# Shaping a nanobody against an OmpA-like domain

Our target was an OmpA-like domain-containing protein from Alphaproteobacteria, represented by this sequence: MSYMALFAAGSPQLIGDGQVKAAANAFLGKSCNGICRGEWPGQVFVMTHTDSVEASRNGMALSRMRAQSVKRMLVEMGVPEDRVVTLTFTDQKPLAKNAPAETNRRVEISFQVPRN

Our binder was a nanobody, which started out like this: EVQLQASGGGLVQPGGSLRLSCAASGIVSSIKYISWYRQAPGKQREVVATIMSDGSAGYQDSVEGRFTISRDMAKNTVYLQMNSLKPEDTAVYFCNAQLRSGPGLSYWGQGTQVTVSS

Modelled complex:
């Protein structure tokens, strides 16, 4: 399962939080599309990115603030804090060569199962 | 299906460097991203770095600035360059290949031990 949301330029503020809320509901088993499972047994990765202008200024700090903002939202919705793993990316390669800068100002949320 | 072979671990002093390698074989086009995990004694396995198929790389805060994940596309090999090593980096390191087909569909390499003497 994979979710994506965008940030305002130079800011940890989400343009829209619907996908983050959907990810929290899916993790908690509150959304069911054909197969109902309880709470996700694994981790959720919060992978935040910057555009190239942000990367050249304070991109790692910004990407870290974005990750913490999304993590806080997931935890406020009931996702256990120790199951939220943040990974910070900067603009090393955009999603597509000619994609607008705004599409690189993003979070990708992915569900993972650790090895037992 | 995918096979992963991790190598490059060893014993180093604090401040030292090591480079880990994760060679991928099989149906490598099925890989969405490759991650390095580590597991210290008595701790849960944790991700430290991820490289996506487009080459973008992300890091846990505790290793950011010290570790660099990269790949050689010709060799289908992912590297973890570990600099400024600290005793808390002591762990068994594993590589993992997450498949495009969905969560929980992944392959693990064998672990390689990294020991940073205190």
């Amino acid at each position: 399962m994979s979710y994506m949301a965008l940030f305002a330029a130079g800011s940890p503020q989400l343009i829209g939080d619907g996908q983050v809320k959907a990810a929290a509901n899916a993790f908690l088993g509150k959304s069911c599309n054909g197969i109902c499972r309880g709470e996700w047994p694994g981790q959720v990765f919060v992978m935040t990115h910057t555009d190239s202008v942000e990367a050249s200024r304070n991109g790692m700090a910004l990407s870290r603030m974005r990750a913490q903002s999304v993590k806080r939202m997931l935890v406020e919705m009931g996702v256990p804090e120790d199951r939220v793993v943040t990974l910070t990316f900067t603009d090393q390669k955009p999603l597509a060569k000619n994609a607008p800068a705004e599409t690189n100002r993003r979070v990708e949320i992915s569900f993972q199962v650790p090895r037992n | 299906e995918v096979q992963l072979q991790a190598s490059g671990g060893g014993l180093v002093q604090p401040g030292g460097s090591l480079r880990l390698s994760c060679a991928a074989s099989g149906i490598v086009s099925s890989i969405k991203y490759i991650s390095w995990y580590r597991q210290a004694p008595g701790k849960q396995r944790e991700v430290v770095a991820t490289i996506m198929s487009d080459g973008s790389a992300g890091y846990q805060d505790s290793v950011e600035g010290r570790f660099t994940i990269s790949r050689d596309m010709a060799k289908n090999t992912v590297y973890l360059q570990m600099n400024s090593l600290k005793p808390e980096d002591t762990a068994v390191y594993f590589c993992n290949a997450q498949l495009r087909s969905g969560p929980g569909l992944s392959y693990w390499g064998q672990g390689t031990q990294v020991t940073v003497s205190s």

Let's picture the site. Much of it lay on the target's strands, where the nonpolar F45, M47, L87 and F89 were joined by the polar Q43, T88, S110 and Q112. Loops contributed residues such as R37, W40, D91, K93, V113 and R115, while M60 and R64 were helical.

The structures and the effect of every edit were inferred from a predictive model, so both were computed rather than measured. Each step was made on the best design so far, which I'll call the baseline. Numbering runs sequentially along each chain and follows no antibody scheme.

## The binder's CDR2 loop

The first step combined A57T in CDR2 with P103R in CDR3, and predicted affinity declined. Neither the starting nanobody nor this variant could be placed reliably on the target, so I have no contacts to explain it with.

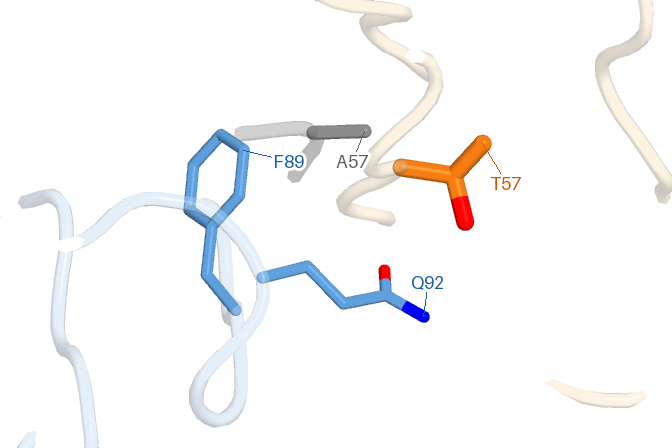
Binder edit A57T with target F89 and Q92, in the colours used for the close-ups: old side chain gray, new one orange, target residues blue. In every panel, a dashed line is a polar contact in that particular model; the text counts only contacts that most of the models share.

Next came A57T alone, and its modelled affinity came out behind the baseline's. The placement was still uncertain, but we learned that threonine here was unfavorable without any help from the CDR3 edit.

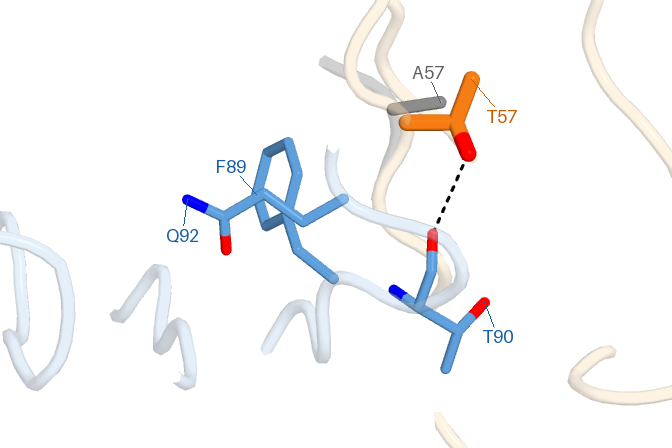
Binder edit A57T with target F89, T90 and Q92.

One position along, G58T was detrimental to predicted binding. Glycine allows backbone shapes and tight spaces that threonine does not, though without a dependable structure that explanation remained a guess.

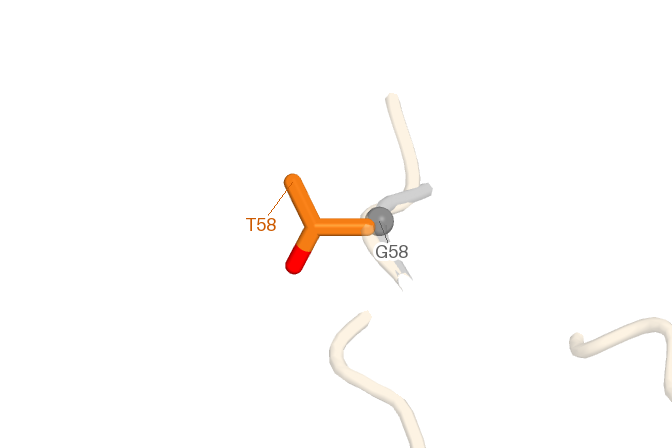
Binder edit G58T, with the old binder laid onto the new pose and no target residue near enough to draw.

For D54S, also in CDR2, predicted affinity improved, and this became the baseline. We now had a credible complex, in which binder S54 just grazed target K93. You might have expected an aspartate to suit a nearby lysine, and so faint a contact did not explain the gain. Perhaps a small, neutral side chain was easier to accommodate.

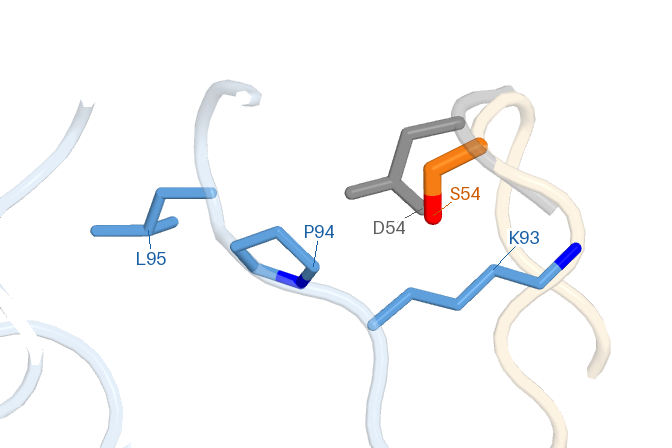
Binder edit D54S with target K93, P94 and L95.

## The target's strands, from Q112 to T88

The next variant paired Y33L in CDR1 with G55A in CDR2, and its computed affinity fell short of the baseline's. Binder Y33 had hydrogen-bonded to target S110 and Q112 and rested against that glutamine, while binder G55 had brushed target D91 and K93. The variant had no reliable placement. Leucine's side chain cannot make those bonds, which was a plausible cause, although the alanine may have contributed.

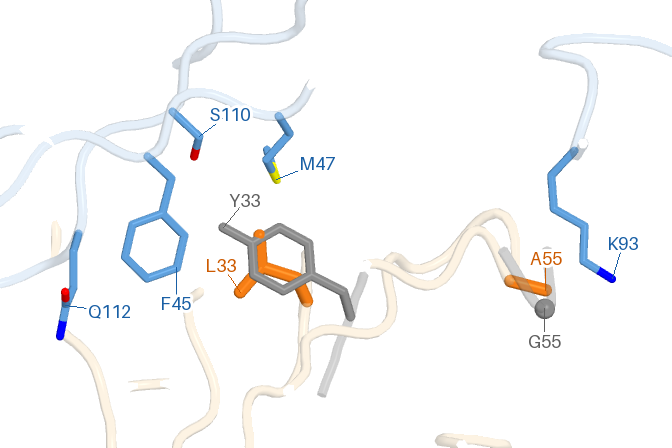
Binder edits Y33L and G55A with target F45, M47, K93, S110 and Q112.

As far as predicted binding went, Y33E with S56T was severely detrimental. Again the complex became uncertain. Glutamate can accept hydrogen bonds, but it is shorter than tyrosine and negatively charged. Meanwhile, threonine added a branch where binder S56 had lightly met target H49, F89, D91 and K93. Either edit could have been responsible.

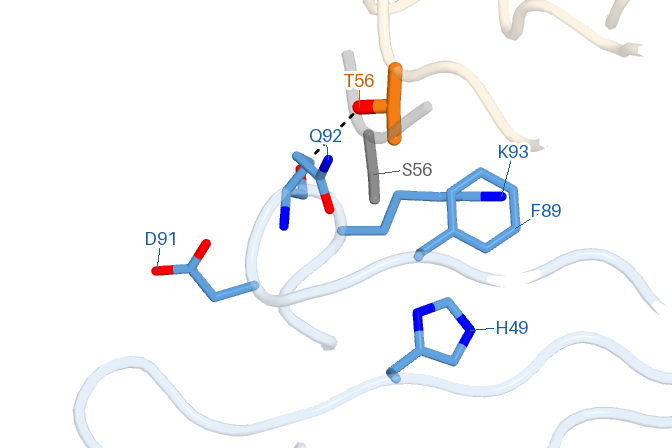
Binder edit S56T with target H49, F89, D91, Q92 and K93.

With Y59T in CDR2 and Q98T in CDR3, expected affinity dropped. Binder Y59 had used its backbone to hydrogen-bond with target T88 and had also leaned on target T90. Binder Q98 had hydrogen-bonded to target Q112. No trustworthy arrangement emerged for the variant. Threonine retains the backbone groups, so I would suspect the lost ring at 59 or the shortened reach at 98.

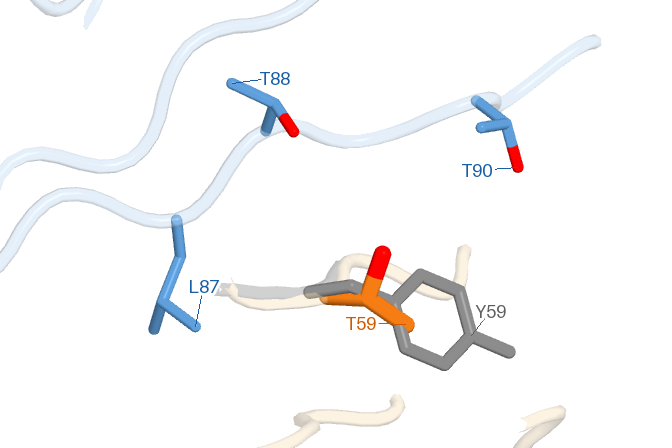
Binder edit Y59T with target L87, T88 and T90.

Then came K32Y with Y33R, both in CDR1. Predicted affinity came out ahead, and both edits were carried forward. Binder position 32 traded a glancing contact with target S2 for one with target M47. Binder R33 kept the hydrogen bonds to target S110 and Q112 and now lay against target F45. Elsewhere, packing was lost between binder M52 and target M47, and between binder W108 and target P114.

Why might arginine fit? It has a hydrocarbon stalk and a polar tip, a reasonable match for a spot where an aromatic ring adjoins polar side chains. Still, this step could not divide the credit between its edits.

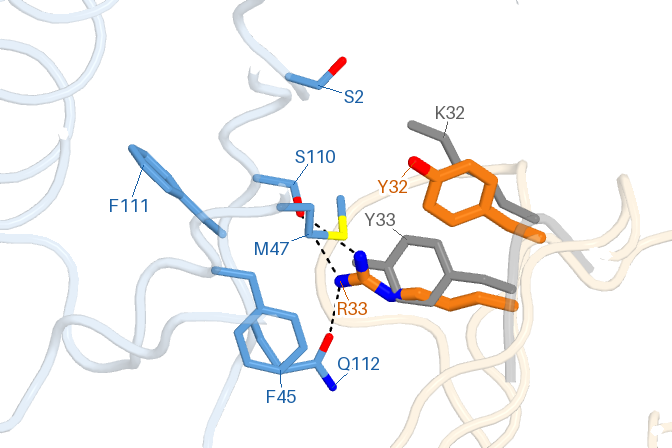
Binder edits Y33R and K32Y with target S2, F45, M47, S110, F111 and Q112.

R33I with A57V was highly detrimental to modelled binding. The nanobody could no longer be positioned with confidence. Isoleucine offered nothing to replace the arginine's hydrogen bonds to target S110 and Q112, echoing the leucine we saw earlier. But valine also added a branch where binder A57 had skimmed target T88 and F89, and remember that the similarly shaped threonine had been unfavorable there by itself.

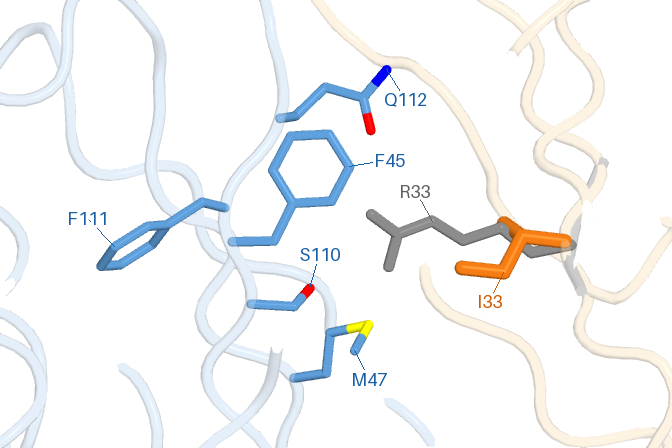
Binder edit R33I, with the variant laid onto the earlier design's pose, alongside target F45, M47, S110, F111 and Q112.

## The surface around target F89

For the variant with S54G and S56G in CDR2, predicted affinity fell sharply. Binder position 54 lost its light touch on target K93. Binder S56 had been seated against target F89, whereas glycine only grazed target F89, Q92 and K93. A new hydrogen bond from binder N96 to target Q112 did not compensate. The glycines may have both thinned the packing and made the loop too flexible.

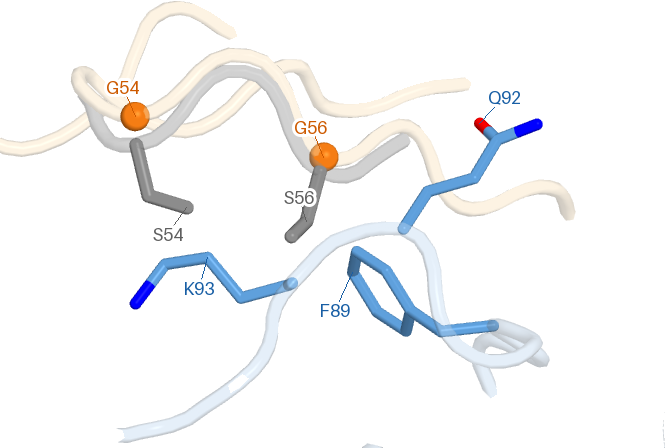
Binder edits S56G and S54G with target F89, Q92 and K93.

G58H in CDR2 with N96S in CDR3 came out far behind the baseline in computed affinity. Binder G58 had sat just within reach of target L87, T88 and F89, and binder N96 had made slight contact with target Q112. The variant's placement was unreliable. Since threonine at 58 had also fared poorly, there may have been little room for a side chain, though the serine could have mattered too.

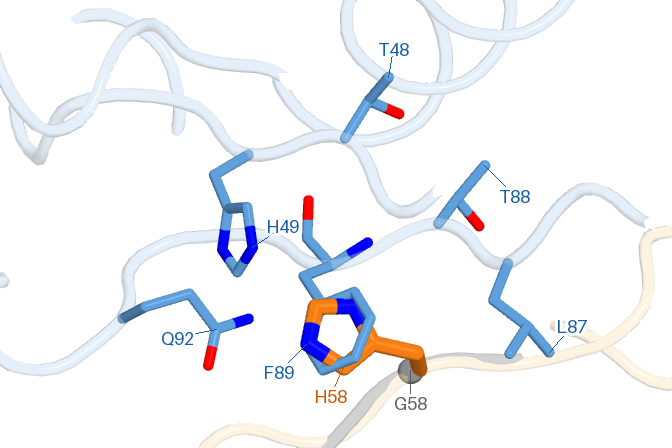
Binder edit G58H, with the variant laid onto the earlier design's pose, alongside target residues including H49, L87, T88 and F89.

Y32F in CDR1 with T50V in CDR2 was beneficial for predicted binding, and the pair entered the baseline. Position 32 stayed peripheral, shifting its faint contact from target M47 to target S2 and S110. Binder T50 had only brushed target L87 and F89, but V50 nestled against both. Binder M52 also regained its packing with target M47, the backbone of binder A57 hydrogen-bonded to target D91, and binder N96 bonded to target Q112.

Valine is essentially threonine with a methyl in place of the hydroxyl, which should suit those greasy neighbours. That made it an appealing explanation, but it was never tested alone.

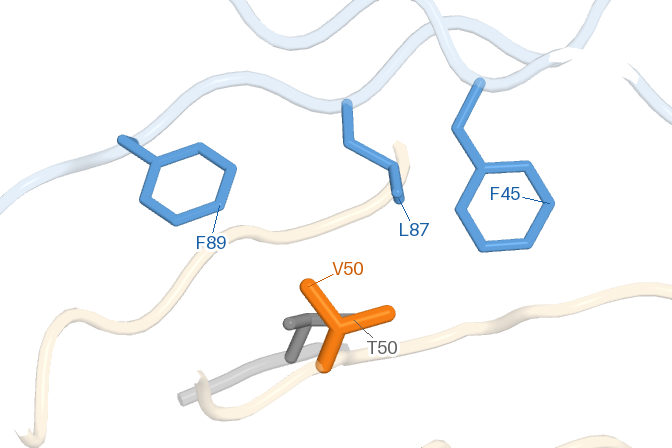
Binder edit T50V with target F45, L87 and F89.

## CDR3 and the backbone pairing at target T88

With I34T in CDR1 and P103R in CDR3, modelled affinity declined. Neither residue at binder position 34 made a consistent contact with the target. Binder P103 had rested on target W40, whereas the arginine merely skimmed target R37 and V113.

Binder M52 also lost its packing with target M47, and binder Q98 its hydrogen bond to target Q112, although binder R45 was no longer close to the like-charged target R115. One possibility is that I34 supported the binding loops from inside the nanobody.

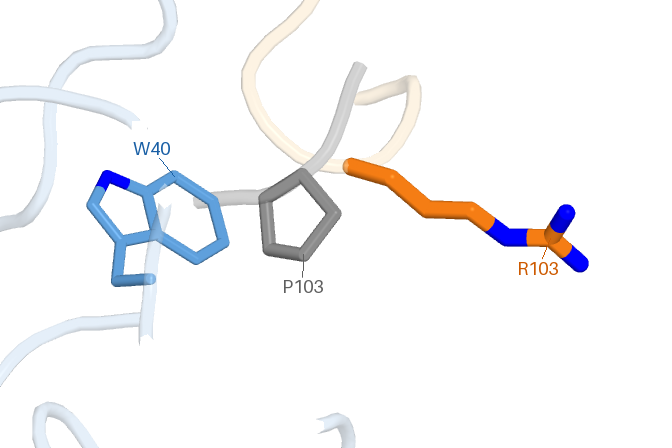
Binder edit P103R with target W40.

Y59F with P103R came out about even in predicted affinity, so the baseline stayed. Binder F59 preserved the backbone hydrogen bonds to target T88, suggesting that the tyrosine hydroxyl was dispensable. Binder R103 gave up the proline's contact with target W40 and found no regular partner. Framework residue V47 of the binder gained packing against target L87, while binder Q98 and S101 lost hydrogen bonds to the backbones of target V113 and M1, respectively.

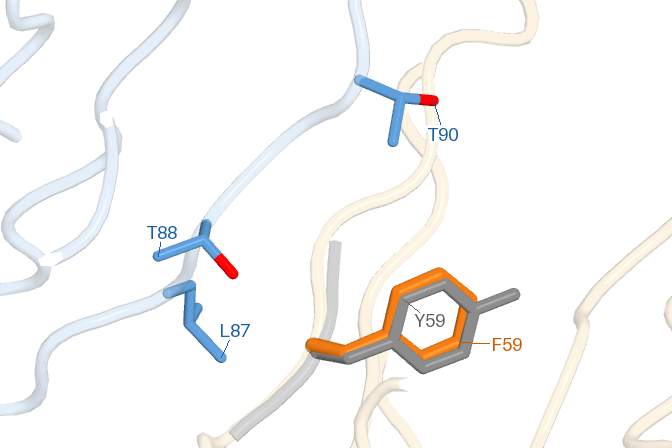
Binder edit Y59F with target L87, T88 and T90.

P103R by itself was roughly neutral for predicted binding and was not kept. The contact with target W40 disappeared, as did the bond from binder S101 to target M1, at little apparent cost. Looking back, this pointed to I34T, alone or in combination, as the likely problem in the earlier pair.

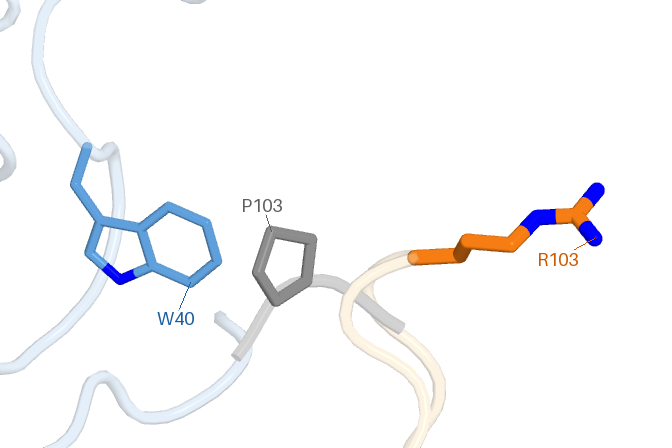
Binder edit P103R beside target W40.

For the variant combining S30R, Y59F, P103R and L105V, predicted affinity improved, and all these edits were kept. Binder position 30, in CDR1, had no persistent target contact before or after, and F59 maintained the backbone bonds to target T88. In CDR3, binder V105 lightly touched target V113, where leucine had made no lasting contact.

This time binder R103 lay against target W40, as the proline had, and also against target R37, despite their shared positive charge. Binder V50 added packing with target F45, and binder S101 lost its bond to target M1. Because Y59F with P103R had been neutral, the gain presumably needed S30R, L105V or both, perhaps through repositioning of the loops. The contacts did not settle which.

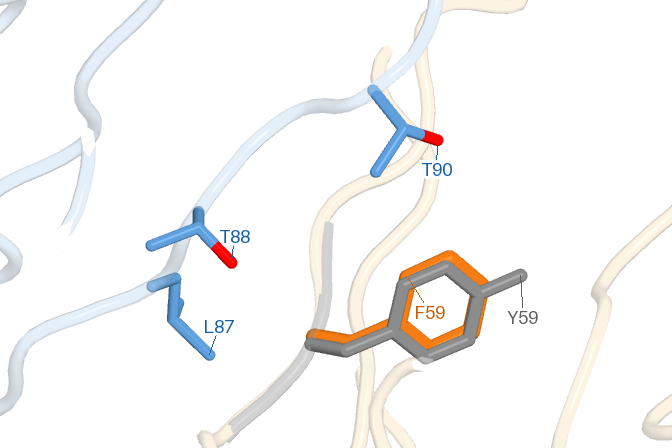
Binder edit Y59F beside target L87, T88 and T90.

## The interface as a whole

That baseline was the best design overall, with far better predicted binding than the start. It carried S30R, K32F, Y33R, T50V, D54S, Y59F, P103R and L105V.

Here is its sequence: EVQLQASGGGLVQPGGSLRLSCAASGIVSRIFRISWYRQAPGKQREVVAVIMSSGSAGFQDSVEGRFTISRDMAKNTVYLQMNSLKPEDTAVYFCNAQLRSGRGVSYWGQGTQVTVSS

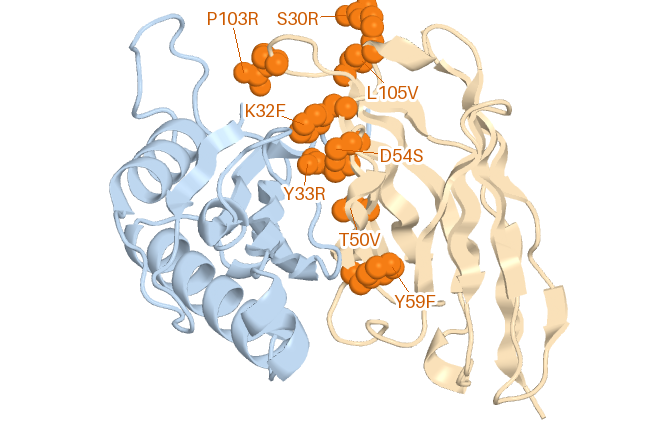
The whole final complex, with the target pale blue, the binder pale orange and the side chains that differ from the start as orange spheres.

So what did this target want? The predictions favored nonpolar side chains at binder positions 47, 50 and 52, together covering target F45, M47, V85, L87 and F89. Alongside, they favored a long, hydrogen-bonding residue at binder position 33, arginine or tyrosine, reaching target S110 and Q112, with binder N96 and Q98 also bonding to that glutamine. Binder position 59 held target T88 through its backbone and accepted either tyrosine or phenylalanine. The binder's framework took part as well, with Y37 bonding to target Q43 and W108 resting against target R115.

As for what to avoid, the clearest warnings were threonine at binder position 57 or 58, where the predictions favored keeping alanine and glycine. More tentatively, because these edits came in pairs, they disfavored leucine, isoleucine or glutamate at 33, threonine at 34 or 59, glycines at 54 and 56, and shorter side chains at 96 and 98.